# Mutating a minibinder against arsenate reductase

The target is a bacterial arsenate reductase: MTRIYHNPRCGTSRTVLQALQEHGENPEIIEYLKTPPSRDELLRLIADAGLSVRQAVRSKEALYQELKLDDPAVDDERLVAAMLEHPVLINRPFVVTGRGTRLCRPADVLQDIL

The starting design is a helical minibinder of 73 residues: SVYRAVKGLPRRQRRRLGRIQSEFDDVRDPREFERLAREVRRRIRRAGLPPRLARDMRAALEVLRREFRRFHQ

Predicted structure:
Amino acid sequence: MTRIYHNPRCGTSRTVLQALQEHGENPEIIEYLKTPPSRDELLRLIADAGLSVRQAVRSKEALYQELKLDDPAVDDERLVAAMLEHPVLINRPFVVTGRGTRLCRPADVLQDIL
Amino acid sequence: SVYRAVKGLPRRQRRRLGRIQSEFDDVRDPREFERLAREVRRRIRRAGLPPRLARDMRAALEVLRREFRRFHQ
């Protein structure tokens, strides 16, 4: 089953959703800002995508600097807690298909799992 | 869409255009959009790309402009 963790206000997220639909997929659309992933779900997405926890954090958010998450001494547990408390910090879009999981940023990364 | 517009390009250029798109992800002000778009066009010119590839990259940027206008009125 194909799934996208979608932010409709994000151009890249919209492009990836469009690409999935044009490829003939019928993805489950999870607006993670409204329906945040659980801790286990978030950790699974990050691990399956082959990312470090820090790579999954959206560093362009003002909140990233405000919470001082840019400090390299901040460990994974604190980054995960921050993302769970403030879902805007979760980078997007994560996509799950029958062929794998990726953070599709840039959108072309989607090709790896179609 | 931007994805479709870049589909026929070499992978390196598709990735480059995707990174450019990411710069526009949170832009909501039309003036900021046009300022960034002008800077991106300058970067394309300075890159010294083959003319066909440069043309395709500029066309993808125009698709991005149309999608911005549709989404933001």
């Amino acid at each position: 089953m194909t799934r996208i963790y979608h932010n409709p206000r994000c151009g890249t997220s919209r492009t990836v959703l469009q690409a999935l639909q044009e490829h003939g997929e019928n993805p489950e659309i999870i607006e993670y800002l409204k329906t945040p992933p659980s801790r286990d779900e978030l950790l699974r997405l990050i691990a399956d995508a082959g990312l470090s926890v820090r790579q999954a954090v959206r560093s362009k958010e003002a909140l990233y600097q405000e919470l001082k998450l840019d400090d390299p001494a901040v460990d994974d547990e604190r980054l995960v807690a921050a993302m769970l408390e403030h879902p805007v910090l979760i980078n997007r879009p994560f996509v799950v298909t029958g062929r794998g999981t990726r953070l599709c940023r840039p959108a072309d990364v989607l090709q790896d799992i179609l | 869409s931007v994805y479709r517009a870049v589909k026929g390009l070499p992978r390196r250029q598709r990735r480059r255009l995707g990174r450019i798109q990411s710069e526009f992800d949170d832009v909501r002000d039309p003036r900021e959009f046009e300022r960034l778009a002008r800077e991106v066009r300058r970067r394309i010119r300075r890159a010294g790309l083959p003319p066909r590839l440069a043309r395709d990259m500029r066309a993808a940027l125009e698709v991005l402009r149309r999608e911005f206008r549709r989404f933001h009125q």

The site includes the target's P8–T12 segment, the helix face running from R14 to E22, a basic cluster of R58, K60, R92 and R105, and the stretch around P106 and acidic D108. All structures and binding effects described here, however plausible, are computed predictions and have not been measured.

Each step mutates the baseline, meaning the best design so far, and is compared with it. Mutations always refer to the binder.

## Step 1: R15M + Q21W + E67Y

Binder R15 rests against target P106 and forms a salt bridge with D108. Binder Q21 hydrogen-bonds to target T15, while E67 grazes target T15 and Q18.

Predicted binding is far weaker, and the baseline stays. No reliable bound structure emerges. Losing the salt bridge or crowding a polar contact with tryptophan could be responsible, but the effects cannot be separated.

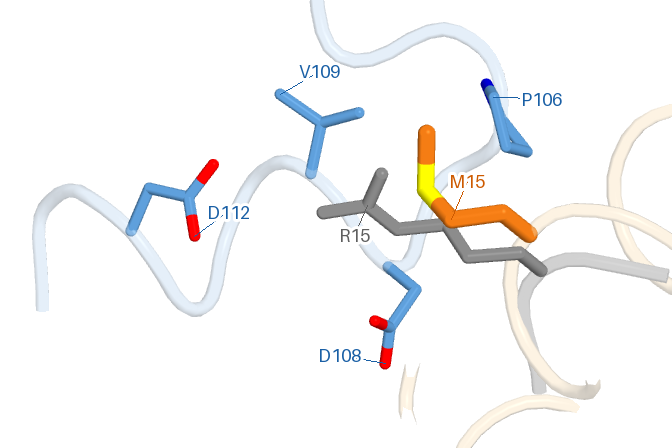
R15M beside target P106, D108, V109 and D112, with the old side chain gray, the new one orange and target residues blue. Only one of the repeated predictions is pictured each time, with dashes for its possible hydrogen bonds; some don't hold up in repeat predictions, and the text doesn't count them.

## Step 2: D25N

D25, in the binder's second helix, touches target C10, hydrogen-bonds to T12 and its backbone, and pairs with R105.

This variant is predicted to bind far more weakly and is dropped. Its placement on the target is uncertain. Asparagine is about the size of aspartate but neutral, with a hydrogen-bond donor replacing an acceptor, so the carboxylate itself appears to matter.

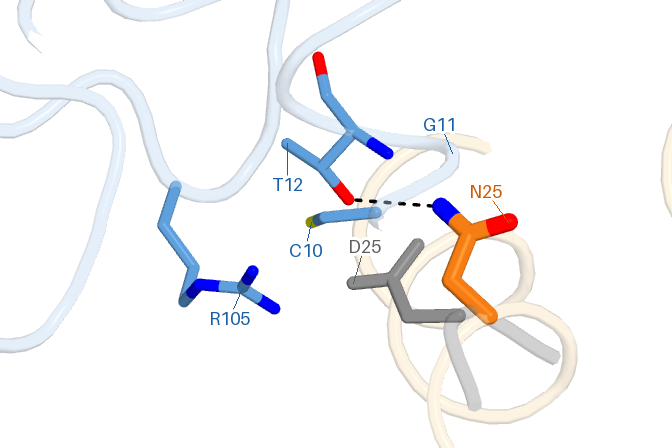
D25N with target C10, G11, T12 and R105.

## Step 3: R4H + E67S + F71E

Binder R4 forms a salt bridge with target E22. On the binder's fourth helix, E67 skims target T15 and Q18, and F71 lies against target R9 and R14.

The result is much weaker predicted binding, so none is kept. Removing the aromatic ring may contribute, but there is no trustworthy bound structure to show the cause.

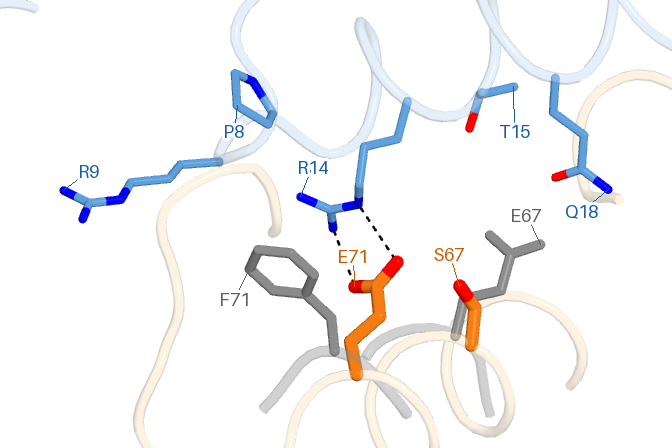
F71E and E67S near target R9, R14, T15 and Q18.

## Step 4: S22E + R70I + F71Y

Binder S22 hydrogen-bonds to target R105 and, through its backbone, to target K60. Binder R70 has no lasting contact, while F71 touches target R9 and R14.

The variant is predicted to bind more tightly and becomes the baseline. Binder E22 keeps the backbone bond and forms a salt bridge with target R105. Binder Y71 still meets target R14, and I70 stays off the interface. Adding an acid beside the basic cluster is a plausible explanation, though no variant isolates it.

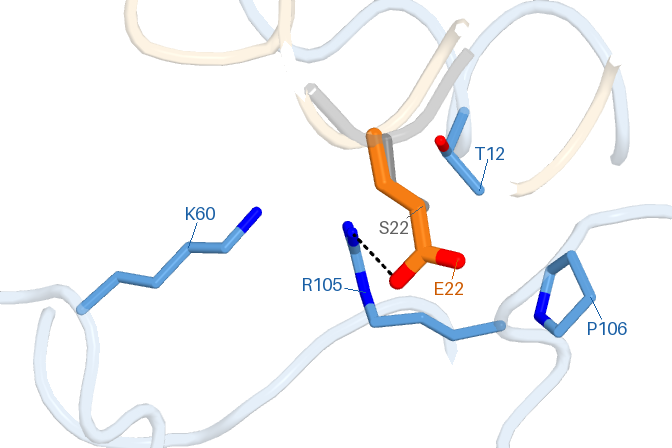
S22E with target T12, K60, R105 and P106.

## Step 5: V2I + G18R + D25E

Binder V2 and G18 lightly brush target T15 and P106, respectively. Binder D25 hydrogen-bonds to the backbone of target G11 and T12 while pairing with R105.

Predicted binding becomes far weaker, and the mutations are discarded. Binder I2 remains marginal, and R18 gains a salt bridge to target D108. Binder E25 pairs with target R58, R92 and R105 but leaves C10–T12. The longer acid probably fits that segment poorly, and the added salt bridges do not rescue the variant.

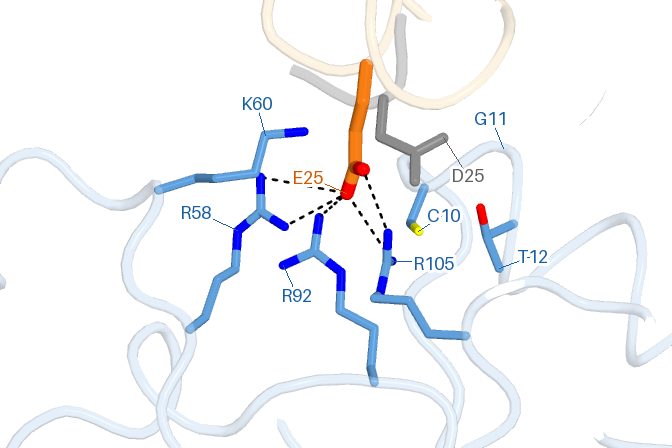
D25E among target C10, G11, T12, R58, R92 and R105.

## Step 6: R4E

R4, in the binder's first helix, lies against target E22 in a salt bridge.

Predicted binding is about the same, and R4 stays. Binder E4 now faces a like charge, while binder R11 gains a salt bridge to target D108. Either the original pair contributes little or the new one offsets its loss.

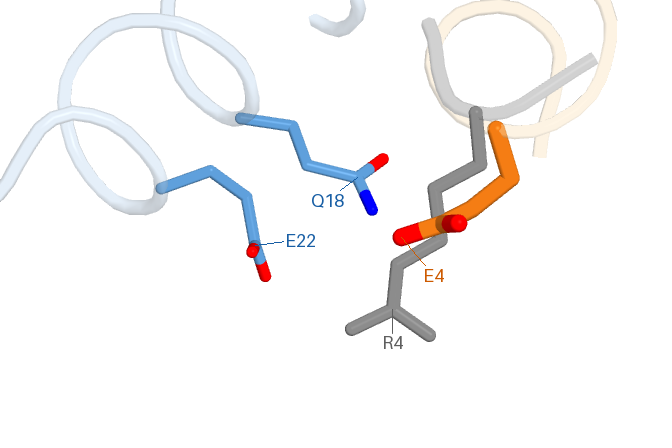
R4E near target Q18 and E22.

## Step 7: R11W

R11, in the binder's second helix, makes only glancing contact with target D108.

The variant is predicted to bind about as tightly, leaving the baseline unchanged. Tryptophan also scarcely reaches that aspartate, so its large ring probably finds little surface to bury.

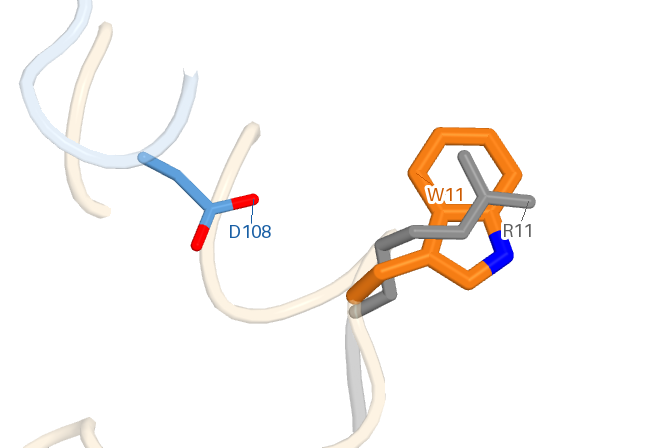
R11W beside target D108.

## Step 8: Y3M + R28Y + Y71E

Binder Y3 covers target A19 and E22. Binder loop residue R28 sits near the like charge of target R9, and Y71 leans on target R14.

Together the mutations give weaker predicted binding and are set aside. Binder M3 contacts target T15, A19, A107, L110 and Q111, Y28 hydrogen-bonds to the backbone of target R9, and E71 pairs with target R14. These gains do not explain the result. Losing two tyrosines, or the bond from binder Q21 to target G11, may outweigh them.

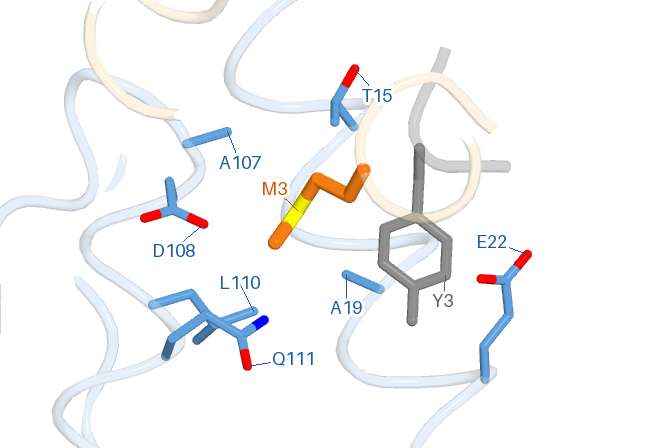
Y3M with target T15, A19, E22, A107, L110 and Q111.

## Step 9: R4K

Lysine replaces the binder arginine that pairs with target E22.

There is little change in predicted binding, and the baseline holds. Binder K4 hardly reaches the glutamate. Together with R4E, this suggests that the salt bridge is dispensable, as solvent-exposed ion pairs often are.

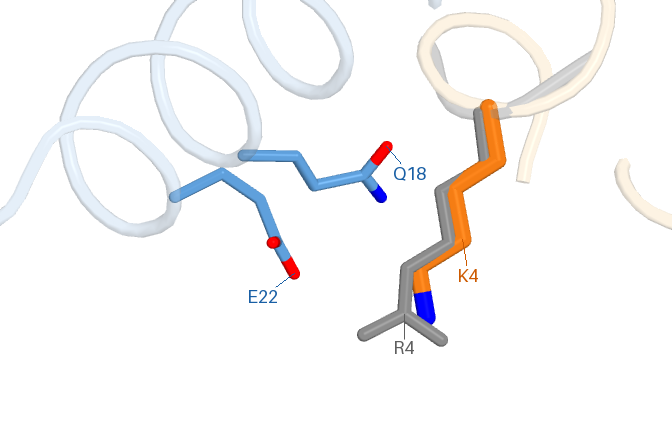
R4K near target Q18 and E22.

## Step 10: A37L

A37 sits in the binder's third helix, with no persistent target contact.

Predicted binding is stronger, and A37L joins the baseline. Leucine also stays off the target, although binder E22 now touches target P106. Direct contacts offer little explanation, but the larger hydrophobic side chain may steady the binder's fold.

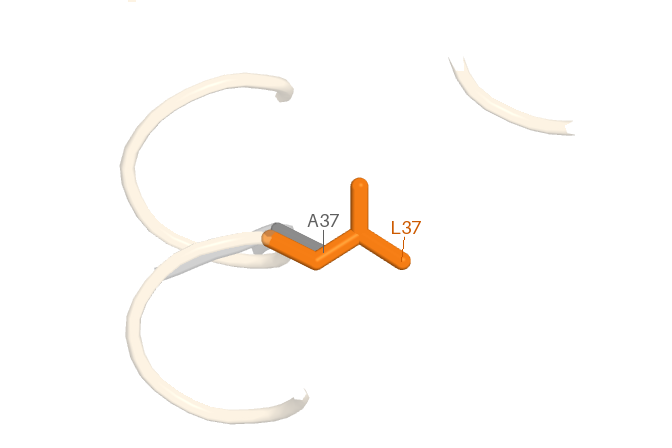
A37L, with no target residue close enough to draw.

## Step 11: L9Y

L9 lies in the loop between the binder's first two helices and does not engage the target.

The mutant is predicted to bind more weakly, so leucine remains. Tyrosine makes no steady contact either. Binder Y3 shifts from target E22 to Q111, and binder S1 and K7 lose their bonds to target Q18 and E22, respectively. The bulkier ring may displace the first helix.

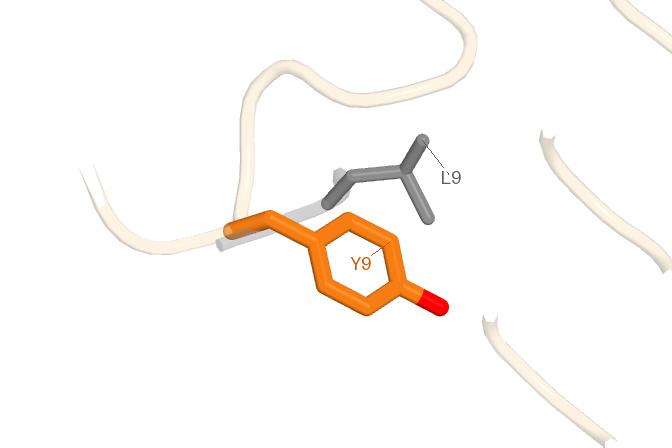
L9Y, with no target residue within drawing distance.

## Step 12: Y3F + K7N + R19Y

Binder Y3 lies across target Q18, A19 and E22, K7 pairs with that same glutamate, and R19 rests on target P106.

Far weaker predicted binding rules this set out. Binder F3 moves toward target A107, L110 and Q111, N7 hydrogen-bonds to target Q111, and Y19 retains the proline contact. Binder Q21 loses its packing against target G11 and T12, so a shifted first helix may be disturbing the wider interface.

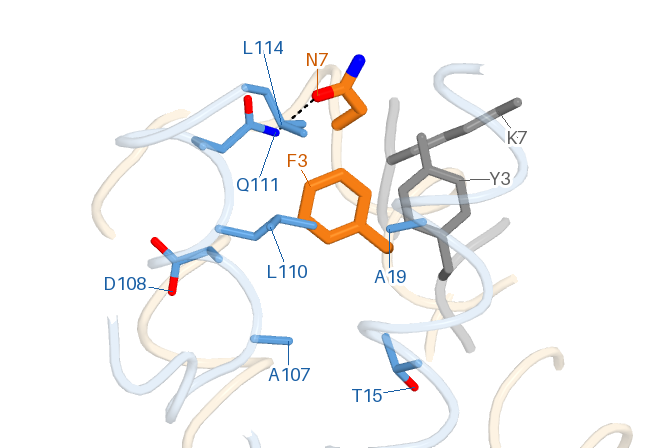
Y3F and K7N with target A19, A107, L110 and Q111.

## Step 13: R19K

R19, in the binder's second helix, sits against target P106.

Predicted binding is essentially unchanged, and arginine is retained. Lysine preserves the contact, probably because both side chains offer the proline a similar hydrocarbon stem.

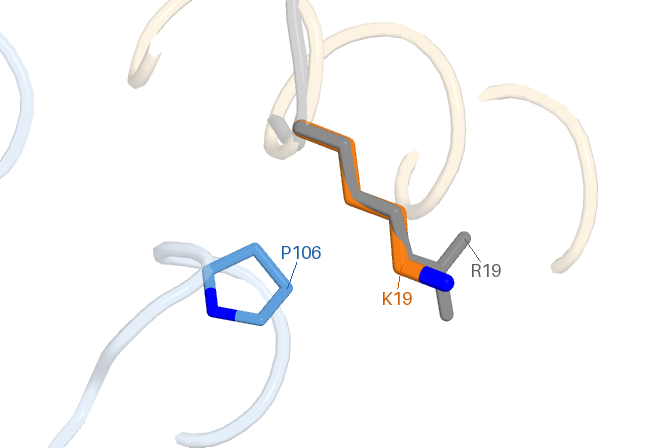
R19K beside target P106.

## Step 14: Y3I + R4S + R15N

Binder Y3 touches target Q18, A19 and E22, and R4 pairs with that glutamate. Binder R15 contacts target V109 and forms a salt bridge with D108.

This combination is predicted to bind much more weakly and is not kept. Binder I3 meets target T15, A19, A107 and L110, S4 hydrogen-bonds to target E22, and N15 loses steady contact. Since position 4 tolerates other changes, losing Y3 or R15 is the likelier cause.

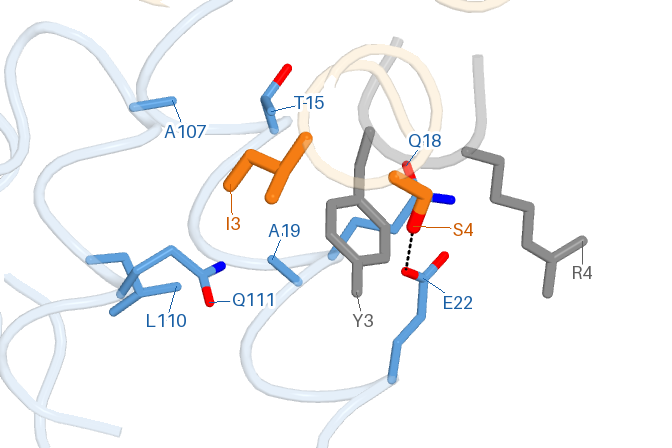
Y3I and R4S with target T15, A19, E22, A107 and L110.

## Step 15: A5I + R16E + L53F

These residues lie in the binder's first, second and fourth helices, all without sustained target contact.

With all three changed, predicted binding is stronger, making this the baseline. The new side chains also stay off the interface. Binder S1 gains contact with target R14 and T15, while binder R4 loses packing against target E22 and binder E22 loses its backbone bond to target K60. These shifts give no clear explanation, though better internal packing or charge balance may help.

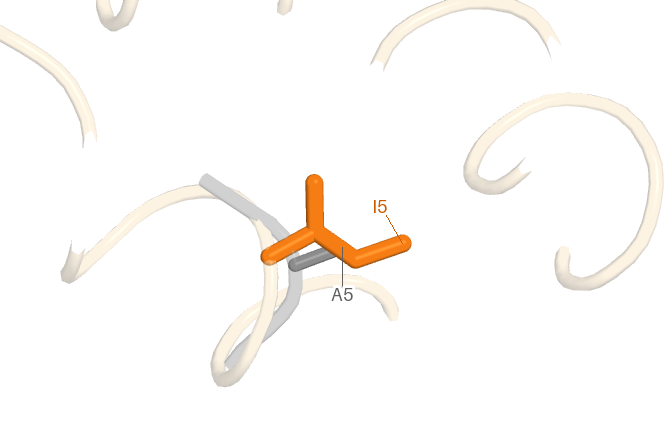
A5I, with no target residue near enough to show.

## Step 16: Y3H + R14K + Q21K

Binder Y3 covers target Q18, A19 and E22, and binder R14 pairs with target D108. Binder Q21 hydrogen-bonds to target T15 and the backbone of G11.

Predicted binding is far weaker, and the baseline stands. The variant cannot be placed with confidence. All three mutations alter interface contacts, so any of them could contribute.

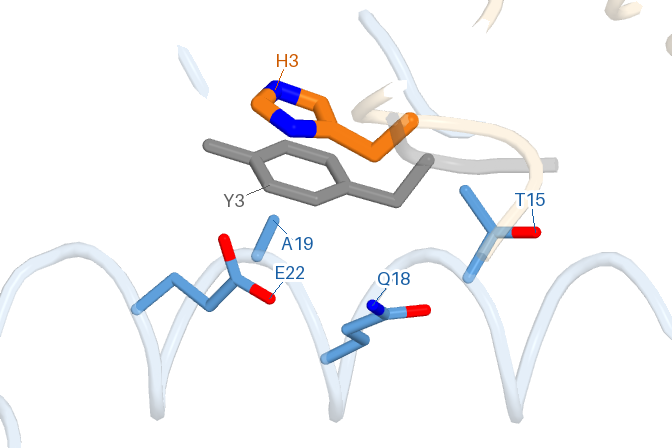
Y3H laid onto the earlier design's pose, beside target T15, Q18, A19 and E22.

## Step 17: A60M

A60, in the binder's fourth helix, has no regular contact with the target.

The variant is predicted to bind about equally well and is not adopted. Methionine adds no contact. Binder S1 slips away from target R14 and T15, suggesting that those contacts matter little.

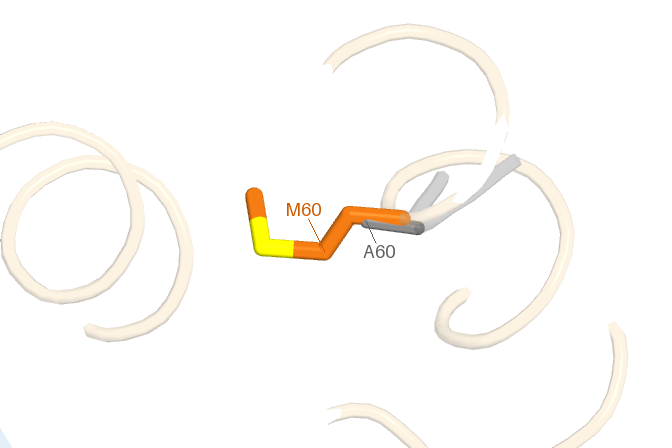
A60M, with no target residue close enough to appear.

## The final design and what the target favors

The best design carries A5I + R16E + S22E + A37L + L53F + R70I + F71Y and is predicted to bind far more tightly than the start, with a confidently modelled interface.

Its sequence is: SVYRIVKGLPRRQRRELGRIQEEFDDVRDPREFERLLREVRRRIRRAGLPPRFARDMRAALEVLRREFRIYHQ

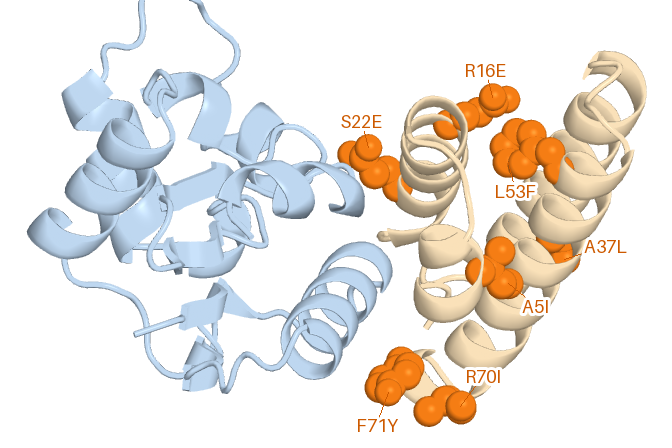
The final complex, with the target pale blue, the binder pale orange and side chains that differ from the start as orange spheres.

The predictions favor acidic binder residues facing the target's basic cluster. The clearest case is aspartate at position 25, which reaches both the target's G11–T12 backbone and R105. Binder E22 also pairs with target R105, and binder D26, never mutated here, pairs with target R58 and R92.

Around these acids, the favored design has arginines at 14 and 15 for target D108, glutamine at 21 for target G11 and T15, tyrosine at 3 across target Q18, A19 and E22, and an aromatic ring at 71 against target R14. Support for these comes from combined mutations and is less certain. Away from the interface, leucine at binder position 37 strengthens predicted binding, while the single changes at 4, 11, 19 and 60 make little difference.

The predictions argue against neutralizing binder D25 or putting tyrosine at position 9. More tentatively, they argue against lengthening D25 or replacing binder Y3, R15 or Q21, even where a replacement makes new contacts.